Shaping a minibinder against a bacterial carrier domain

The binder covers a stretch of helices and loops where hydrophobic side chains lie among acidic ones. This surface belongs to the target, a bacterial carrier domain-containing protein.

Target sequence: MITRKQSLDLVIQRLGSLALELGKPALLNADESTHLFGDAAHLDSIGLVTLIADLEQDIFNQFGKRVTLADEKAMSRLTSPFRRVGLLADYMVEVVNKV

The starting binder has 81 residues and meets the target mainly through its first and fourth helices.

Starting sequence: MDKKEFLRTAKVLLGALISPKDMRKIKEAVKNGDYKKAEEILRKVQYEMLKNPKYRKYRKVIRRVFRKIMRQLKELEEENQ

Predicted complex (target, then binder):
Amino acid sequence: MITRKQSLDLVIQRLGSLALELGKPALLNADESTHLFGDAAHLDSIGLVTLIADLEQDIFNQFGKRVTLADEKAMSRLTSPFRRVGLLADYMVEVVNKV
Amino acid sequence: MDKKEFLRTAKVLLGALISPKDMRKIKEAVKNGDYKKAEEILRKVQYEMLKNPKYRKYRKVIRRVFRKIMRQLKELEEENQ
């Protein structure tokens, strides 16, 4: 089981690492409301894909669970979980705790 | 991991990175059980992306994404041997 706090911390920590690799310093200070992908967002497609891949690995490393966050159906939702940090953290809790 | 799950994940992770033509070639190879061919296509695409100056600042993250996909392909191959 992953808590929402653990999920949010994981997303924020990973974004901090990616901020340095992608040269996007605004992501160093991310919080729940930070725009990830889409309108007014900080990530392009390469950045988003990298974040998703890294988080799937982080979840496996920390919780021993193989999860698929890279899901076409999730990306087509009316409110995509990949738009904001908080939405992504909520999505991760949903996915990890159902496995 | 089965073929259907692999292809669904690959579409999300690679769809923004590779051409639709290359995606179709990978899909066909996996459907035919030709995992060596799928690996060859992925290595070629990765090499071409790493050599492209447009992606120079993304080189490290591109390697990381392709490493994940290659690992998933290897797992698929092992489960179908």
């Amino acid at each position: 089981m992953i808590t929402r706090k653990q999920s949010l911390d994981l997303v924020i920590q990973r974004l901090g690492s990616l901020a340095l690799e992608l040269g996007k310093p605004a992501l160093l200070n991310a919080d729940e409301s930070t725009h990830l992908f889409g309108d007014a967002a900080h990530l392009d497609s390469i950045g988003l894909v990298t974040l998703i891949a890294d988080l799937e690995q982080d979840i496996f490393n920390q919780f021993g669970k193989r999860v698929t966050l890279a899901d076409e159906k999730a990306m087509s939702r009316l409110t995509s979980p990949f738009r904001r940090v908080g939405l992504l953290a909520d999505y991760m809790v949903e996915v990890v705790n159902k496995v | 991991m089965d073929k259907k799950e692999f292809l669904r994940t690959a579409k999300v992770l690679l769809g923004a990175l590779i051409s639709p033509k290359d995606m179709r070639k990978i899909k066909e190879a996996v459907k035919n059980g030709d995992y060596k061919k799928a690996e060859e296509i992925l290595r070629k695409v990765q090499y071409e992306m790493l050599k492209n100056p447009k992606y120079r600042k993304y080189r490290k993250v591109i390697r990381r994404v392709f490493r994940k996909i290659m690992r998933q392909l290897k797992e698929l191959e092992e489960e179908n041997q």

Every structure and outcome here is a computed prediction, and none comes from an experiment. Each trial makes substitutions in the parent sequence, meaning the best binder so far, and is compared with it.

Binder Leu13, in the first helix, rests against target Val49 and Ala70. Does tyrosine in its place disrupt association with the target? No, association is predicted to improve, and Tyr13 enters the parent sequence. The binder shifts, and the ring meets target Ile52, Glu56, Thr68 and Ala70, with hydrogen bonds to Glu56 and the backbone of Leu69 and Ala70. Tyrosine probably suits this mixed surface by offering both a broad ring and a hydroxyl.

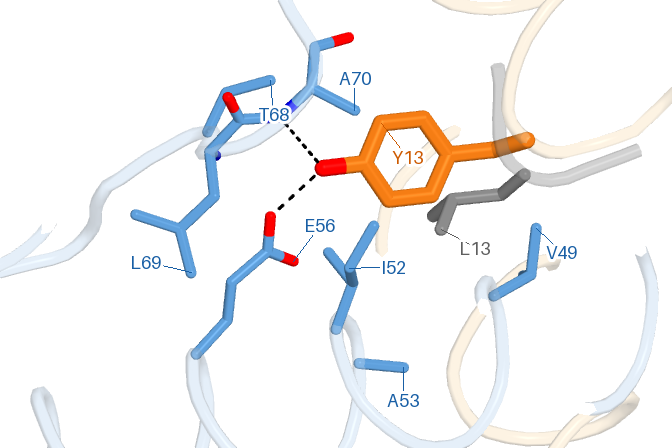
Tyrosine in place of Leu13 near target Val49, Ile52, Glu56 and Ala70, with the old side chain gray, the new one orange and target residues blue. Throughout, dashed lines are the polar contacts of just the one model drawn; a bond that most other predictions lack is treated as absent in the text.

Binder Arg8 now forms a salt bridge with target Glu72, while binder Arg71, in the fourth helix, lies against target Arg66. With glutamate in place of Arg8 and lysine in place of Arg71, does the binder become less sticky? Yes, it is predicted to be less sticky. Glu8 only grazes target Ala70, and Lys71 still faces a like charge. Trading a salt bridge for an acid near an acidic patch may be the cost.

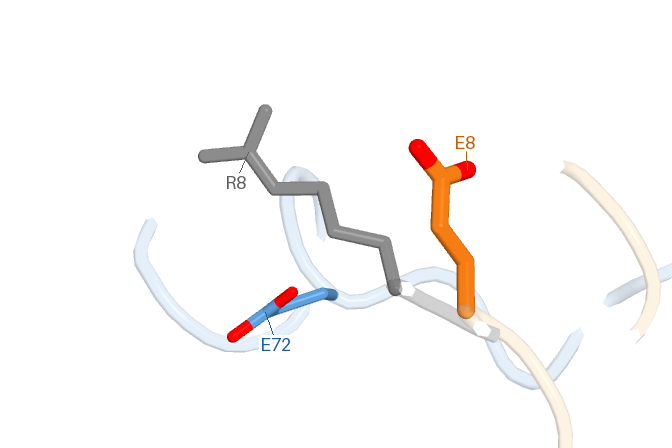
Glutamate in place of Arg8, with target Glu72.

True or false: with glutamine in place of Val61, a fourth-helix residue touching target Val49 and Thr50, the binder no longer binds as well as the parent sequence? False; it is predicted to bind better, and Gln61 is kept. In a shifted pose, it touches target Leu22 and Thr50 and hydrogen-bonds to Glu21, suggesting that a longer side chain with a polar tip fits here.

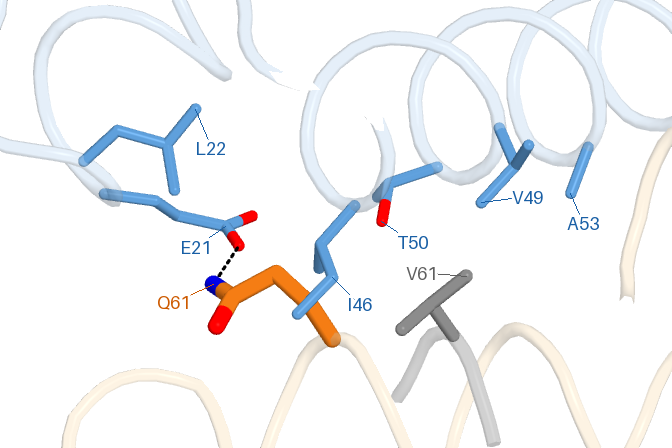
Glutamine in place of Val61, with target Glu21, Leu22, Val49 and Thr50.

Binder Arg71 now hydrogen-bonds to target Gln57. Does glutamine in its place disrupt association? No, modelled association improves, and the substitution is carried forward. The new side chain only brushes target Gln57 and Arg66, so added contacts do not explain the gain. Removing a positive charge near Arg66 may help.

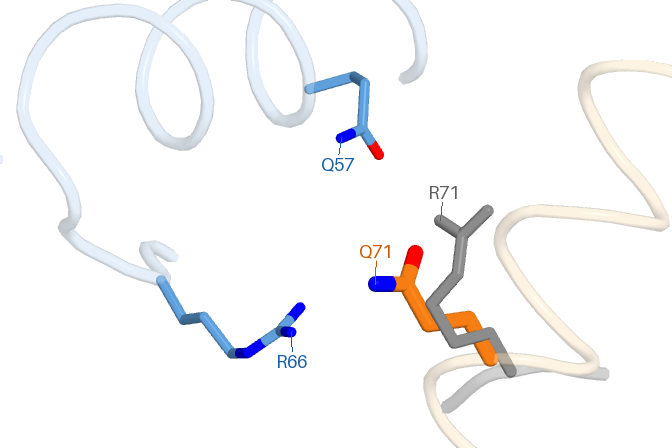
Glutamine in place of Arg71, with target Gln57 and Arg66.

Binder Arg8 pairs with target Asp71 beside Lys73; binder Val12 touches target Ala70, Asp71, Glu72 and Met75; and binder Gln72 hydrogen-bonds to target Glu56. With methionine in place of Arg8, phenylalanine in place of Val12 and histidine in place of Gln72, is the binder less sticky? No, it is computed to be stickier, and all three stay. Met8 lies along target Asp71, Glu72 and Met75. Phe12 reaches target Leu48, Val49, Ile52, Ala70, Met75 and Phe82, while His72 keeps the hydrogen bond and adds target Thr68. Filling that hydrophobic pocket plausibly helps, though this trial cannot divide the credit.

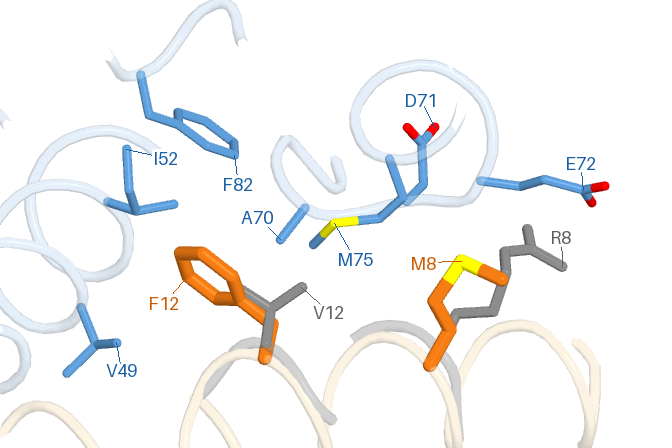
Phenylalanine in place of Val12 and methionine in place of Arg8, with target Val49, Ile52, Glu72, Met75 and Phe82.

True or false: with serine in place of Phe12, which occupies that pocket, the binder binds less well? True, predicted binding is far weaker. Serine touches target Ala70 and hydrogen-bonds to the backbone of Glu72, apparently a poor exchange for burying a large ring.

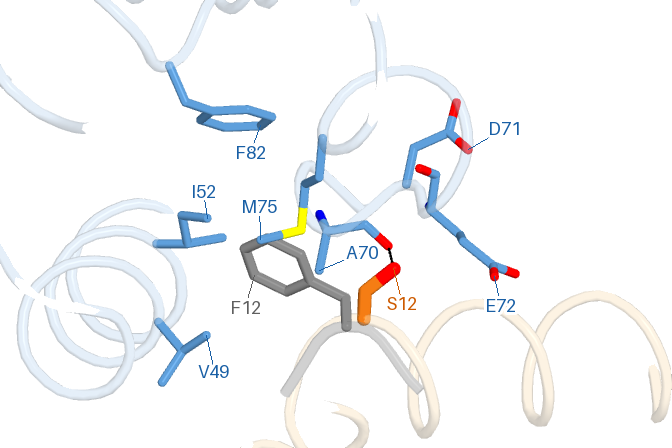
Serine in place of Phe12, with target Ala70, Glu72, Met75 and Phe82.

Binder Thr9 grazes target Thr68 and Ala70, binder Phe12 fills the pocket, and binder Tyr13 touches target Val49, Ile52 and Ala53, hydrogen-bonding to Glu56 and the Ala53 backbone. Do tyrosine in place of Thr9, isoleucine in place of Phe12 and phenylalanine in place of Tyr13 disrupt association? Yes, severely, by prediction. Tyr9 gains a hydrogen bond to target Glu56, but Phe13 cannot make one, and Ile12 misses target Val49, Ile52 and Phe82. Either loss could matter.

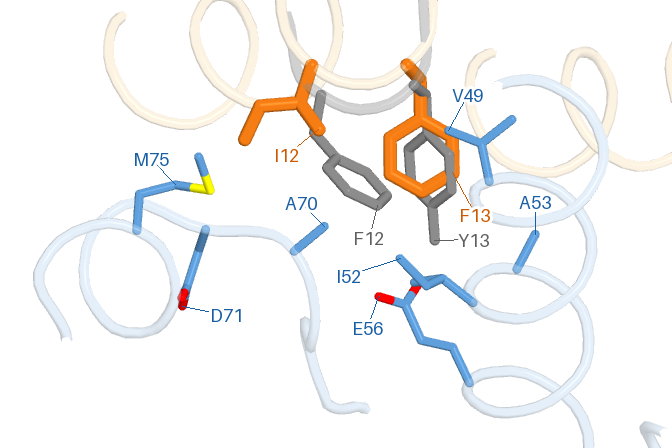
Isoleucine in place of Phe12 and phenylalanine in place of Tyr13, with target Val49, Ile52, Glu56 and Met75.

With lysine in place of Tyr13, which spans target Val49, Ile52, Ala53 and Glu56, does the binder become less sticky? Yes, it is predicted to be far less sticky. No reliable pose emerges, so the reason is uncertain, but a charge that complements target Glu56 seems unable to replace the ring.

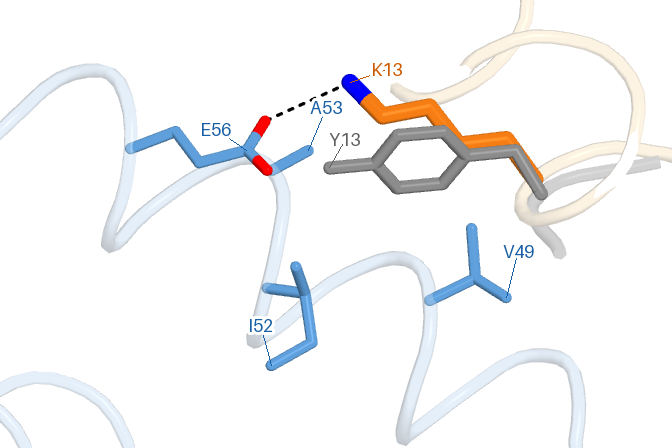
Lysine in place of Tyr13, with target Val49, Ile52, Ala53 and Glu56.

Binder Arg56, in a loop, has no lasting target contact, while binder Lys68, in the fourth helix, touches target Ala53 and Glu56 and hydrogen-bonds to Gln57. True or false: alanine in place of Arg56 with asparagine in place of Lys68 weakens binding? False; predicted binding improves, and both join the parent sequence. Asn68 stays on target Ala53 and hydrogen-bonds to Glu56, and binder Gln71 and Glu75 settle against target Arg66. The shorter side chain may seat the helix better, though neither substitution is tested alone.

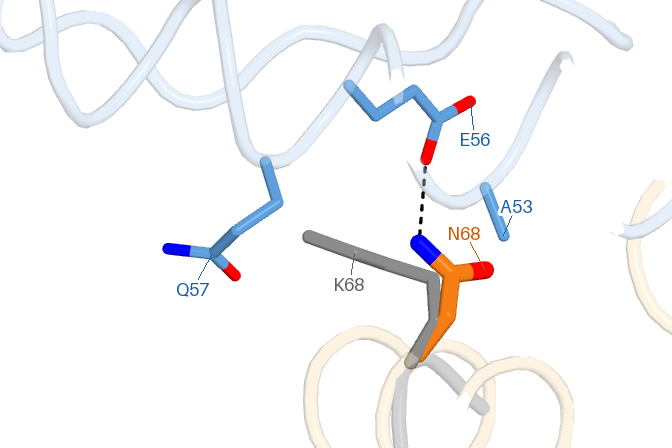
Asparagine in place of Lys68, with target Ala53, Glu56 and Gln57.

Does methionine in place of Phe12, now against target Val49, Ile52, Ala70, Met75 and Phe82, disrupt association? Yes, modelled association weakens. Methionine still reaches target Phe82 but leaves Val49 and Ile52, so a flexible chain seems to fill only part of the ring's space.

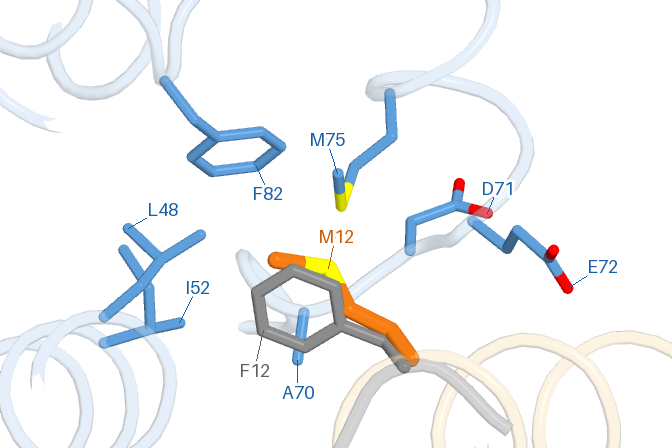
Methionine in place of Phe12, with target Ile52, Ala70, Met75 and Phe82.

The binder's loop residue Ile18 has no stable target contact, its His72 meets target Glu56 and Thr68, and its Glu75 forms a salt bridge with target Arg66. With leucine in place of Ile18, lysine in place of His72 and glutamine in place of Glu75, is the binder less sticky? Yes, it is computed to be less sticky. Lys72 pairs with target Glu56 and hydrogen-bonds to Thr68, but neither Leu18 nor Gln75 holds a contact. Losing the grip on target Arg66 may outweigh the new pairing.

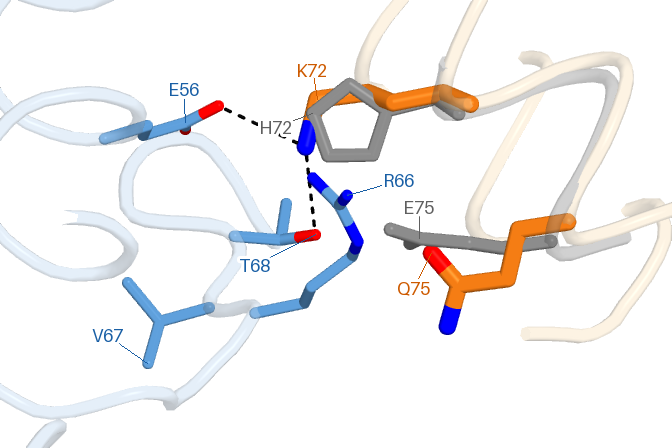
Lysine in place of His72 and glutamine in place of Glu75, with target Glu56, Arg66 and Thr68.

Binder Lys4 brushes target Glu72, binder Met8 covers target Asp71, Glu72 and Met75, and binder Arg64 forms salt bridges with target Glu21 and Asp54. True or false: with glutamate in place of Lys4 and lysines in place of Met8 and Arg64, binding suffers? True, and the predicted loss is large. Glu4 has no lasting contact, and Lys8 only skims target Glu72. Lys64 keeps the salt bridges but sits near target Arg14, so lost packing and charge repulsion may both contribute.

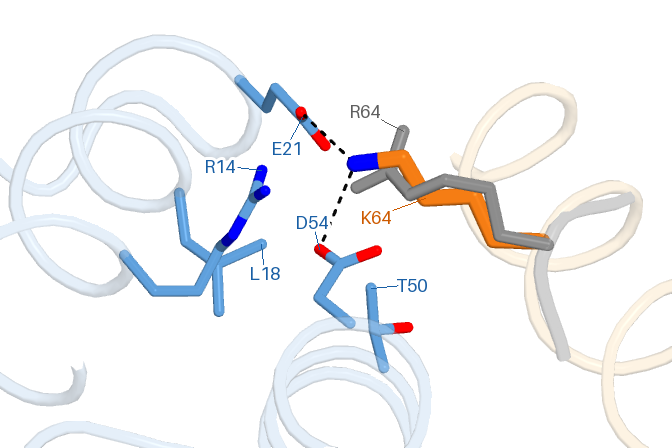
Lysine in place of Arg64, with target Arg14, Glu21 and Asp54.

Binder Lys4 and Met8 sit as before, and Thr9 hydrogen-bonds to the backbone of target Ala70. Do arginine in place of Lys4, histidine in place of Met8 and aspartate in place of Thr9 disrupt association? Yes, association is predicted to weaken. Arg4 gains a salt bridge with target Glu72, but His8 touches only that residue, and Asp9 sits near acidic target Glu56. Thinner packing and repulsion probably outweigh the bridge.

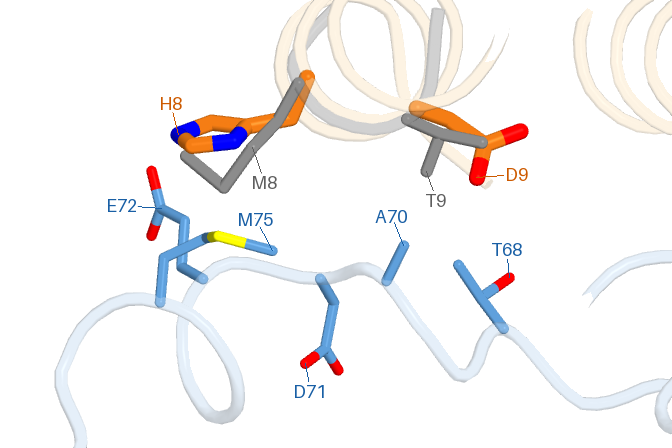
Histidine in place of Met8 and aspartate in place of Thr9, with target Ala70, Asp71, Glu72 and Met75.

With tyrosine in place of Arg64, the fourth-helix partner of target Glu21 and Asp54, does the binder become less sticky? Yes, far less sticky, by prediction. The pose is too uncertain to read contacts from, but a neutral ring cannot form salt bridges, which is a likely cause.

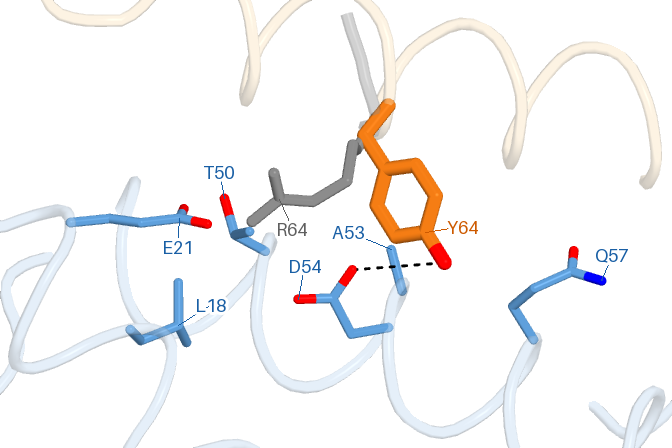
Tyrosine in place of Arg64, with target Leu18, Glu21 and Asp54.

True or false: with leucine in place of Phe12, in the target's hydrophobic pocket, the binder falls short of the parent sequence? True, computed binding is much weaker. Leucine touches target Ala70, Asp71 and Met75 but misses Val49, Ile52 and Phe82. Hydrophobic character seems insufficient without the ring's reach.

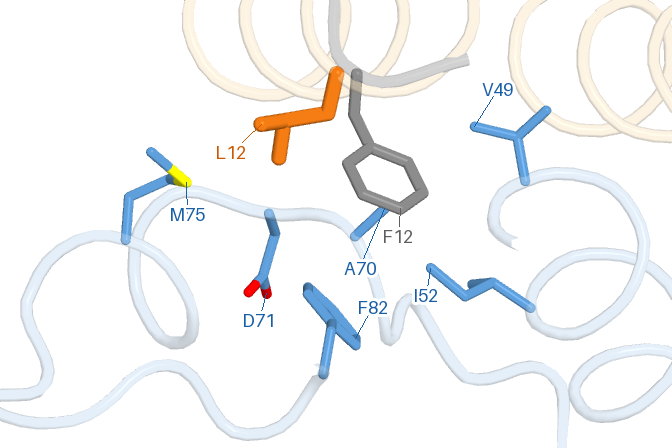
Leucine in place of Phe12, with target Val49, Ile52, Met75 and Phe82.

Binder Tyr13 lies on target Val49, Ile52 and Ala53 and hydrogen-bonds to Glu56. Does restoring leucine in its place disrupt association? Yes, predicted association weakens. Leucine keeps only target Val49, supporting the idea that tyrosine earns its place through wider packing and a hydrogen bond.

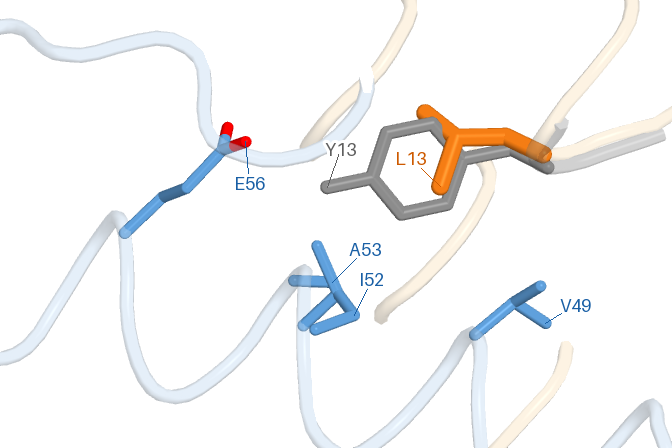
Leucine in place of Tyr13, with target Val49, Ile52, Ala53 and Glu56.

With isoleucine in place of Gln61, which hydrogen-bonds to target Glu21 and touches Leu22 and Thr50, is the binder less sticky? Yes, it is modelled as far less sticky. Isoleucine retains only target Thr50, and binder loop residues Tyr55 and Tyr58 lose contacts too. A branched, nonpolar side chain may both forfeit the hydrogen bond and unsettle the neighboring loop.

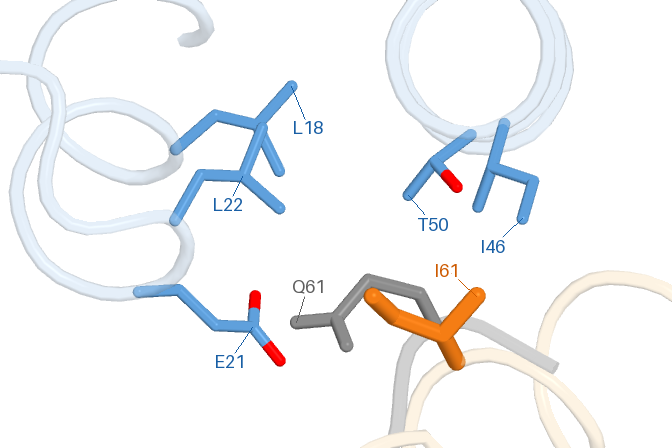
Isoleucine in place of Gln61, with target Glu21, Leu22, Ile46 and Thr50.

Binder Gln61 and Arg64 both engage target Glu21, and the arginine also pairs with target Asp54. True or false: phenylalanine in place of Gln61 with tyrosine in place of Arg64 weakens binding? True, predicted binding falls sharply. There is no trustworthy pose to explain it, though bulky neutral rings presumably suit these acids poorly.

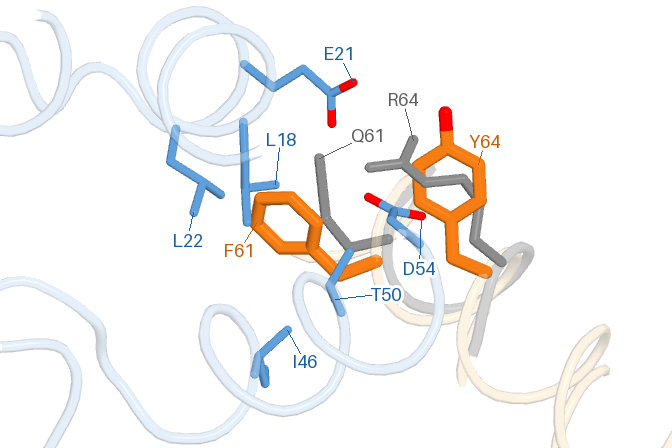
Phenylalanine in place of Gln61 and tyrosine in place of Arg64, laid onto the parent sequence's pose, with target Glu21, Leu22, Thr50 and Asp54.

Does serine in place of Val65, which rests on target Val49 and Thr50 from the fourth helix, disrupt association? Yes, the predicted disruption is large. Serine only skims target Val49, Thr50 and Ala53, and binder Tyr13 loses target Ile52. Valine's nonpolar bulk probably supports the packing around it.

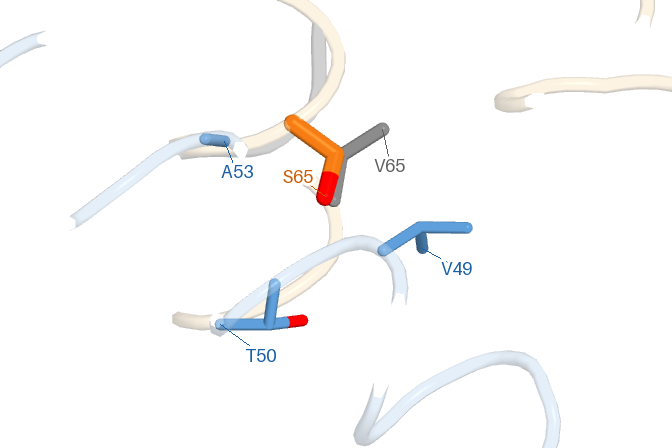
Serine in place of Val65, with target Val49, Thr50 and Ala53.

The best design comes from the ninth trial and is predicted to bind far better than the start, with a confidently modelled interface. It carries Met8, Phe12, Tyr13, Ala56, Gln61, Asn68, Gln71 and His72.

Final sequence: MDKKEFLMTAKFYLGALISPKDMRKIKEAVKNGDYKKAEEILRKVQYEMLKNPKYAKYRKQIRRVFRNIMQHLKELEEENQ

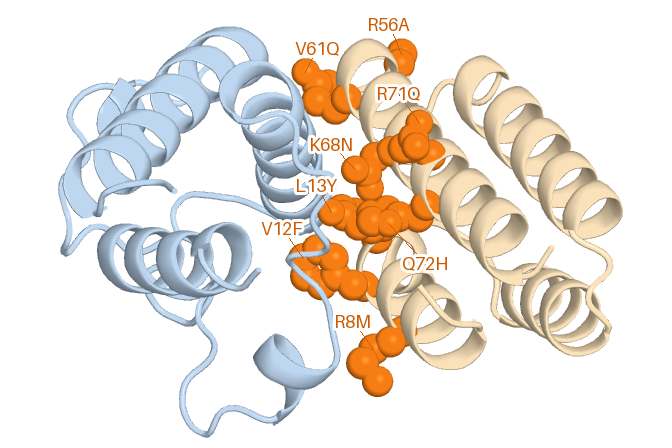
The whole final complex, with the target pale blue, the binder pale orange and side chains that differ from the start as orange spheres.

What, then, does this target want from a binder? On the first helix, the predictions favor phenylalanine at 12, reaching target Val49, Ile52 and Phe82, and tyrosine at 13, combining packing with a hydrogen bond to target Glu56. On the fourth, they favor glutamine at 61 for target Glu21, arginine at 64 for target Glu21 and Asp54, and a compact hydrophobic residue at 65. Neutral glutamine does better than arginine at binder position 71. Support for binder Met8, Asn68, His72 and Glu75 is less direct, since they change only alongside other residues.

The predictions disfavor smaller or non-aromatic side chains at binder positions 12 and 13, nonpolar ones at 61, tyrosine at 64 and serine at 65. More tentatively, they also disfavor acids on the first helix where it faces the target's own acidic residues.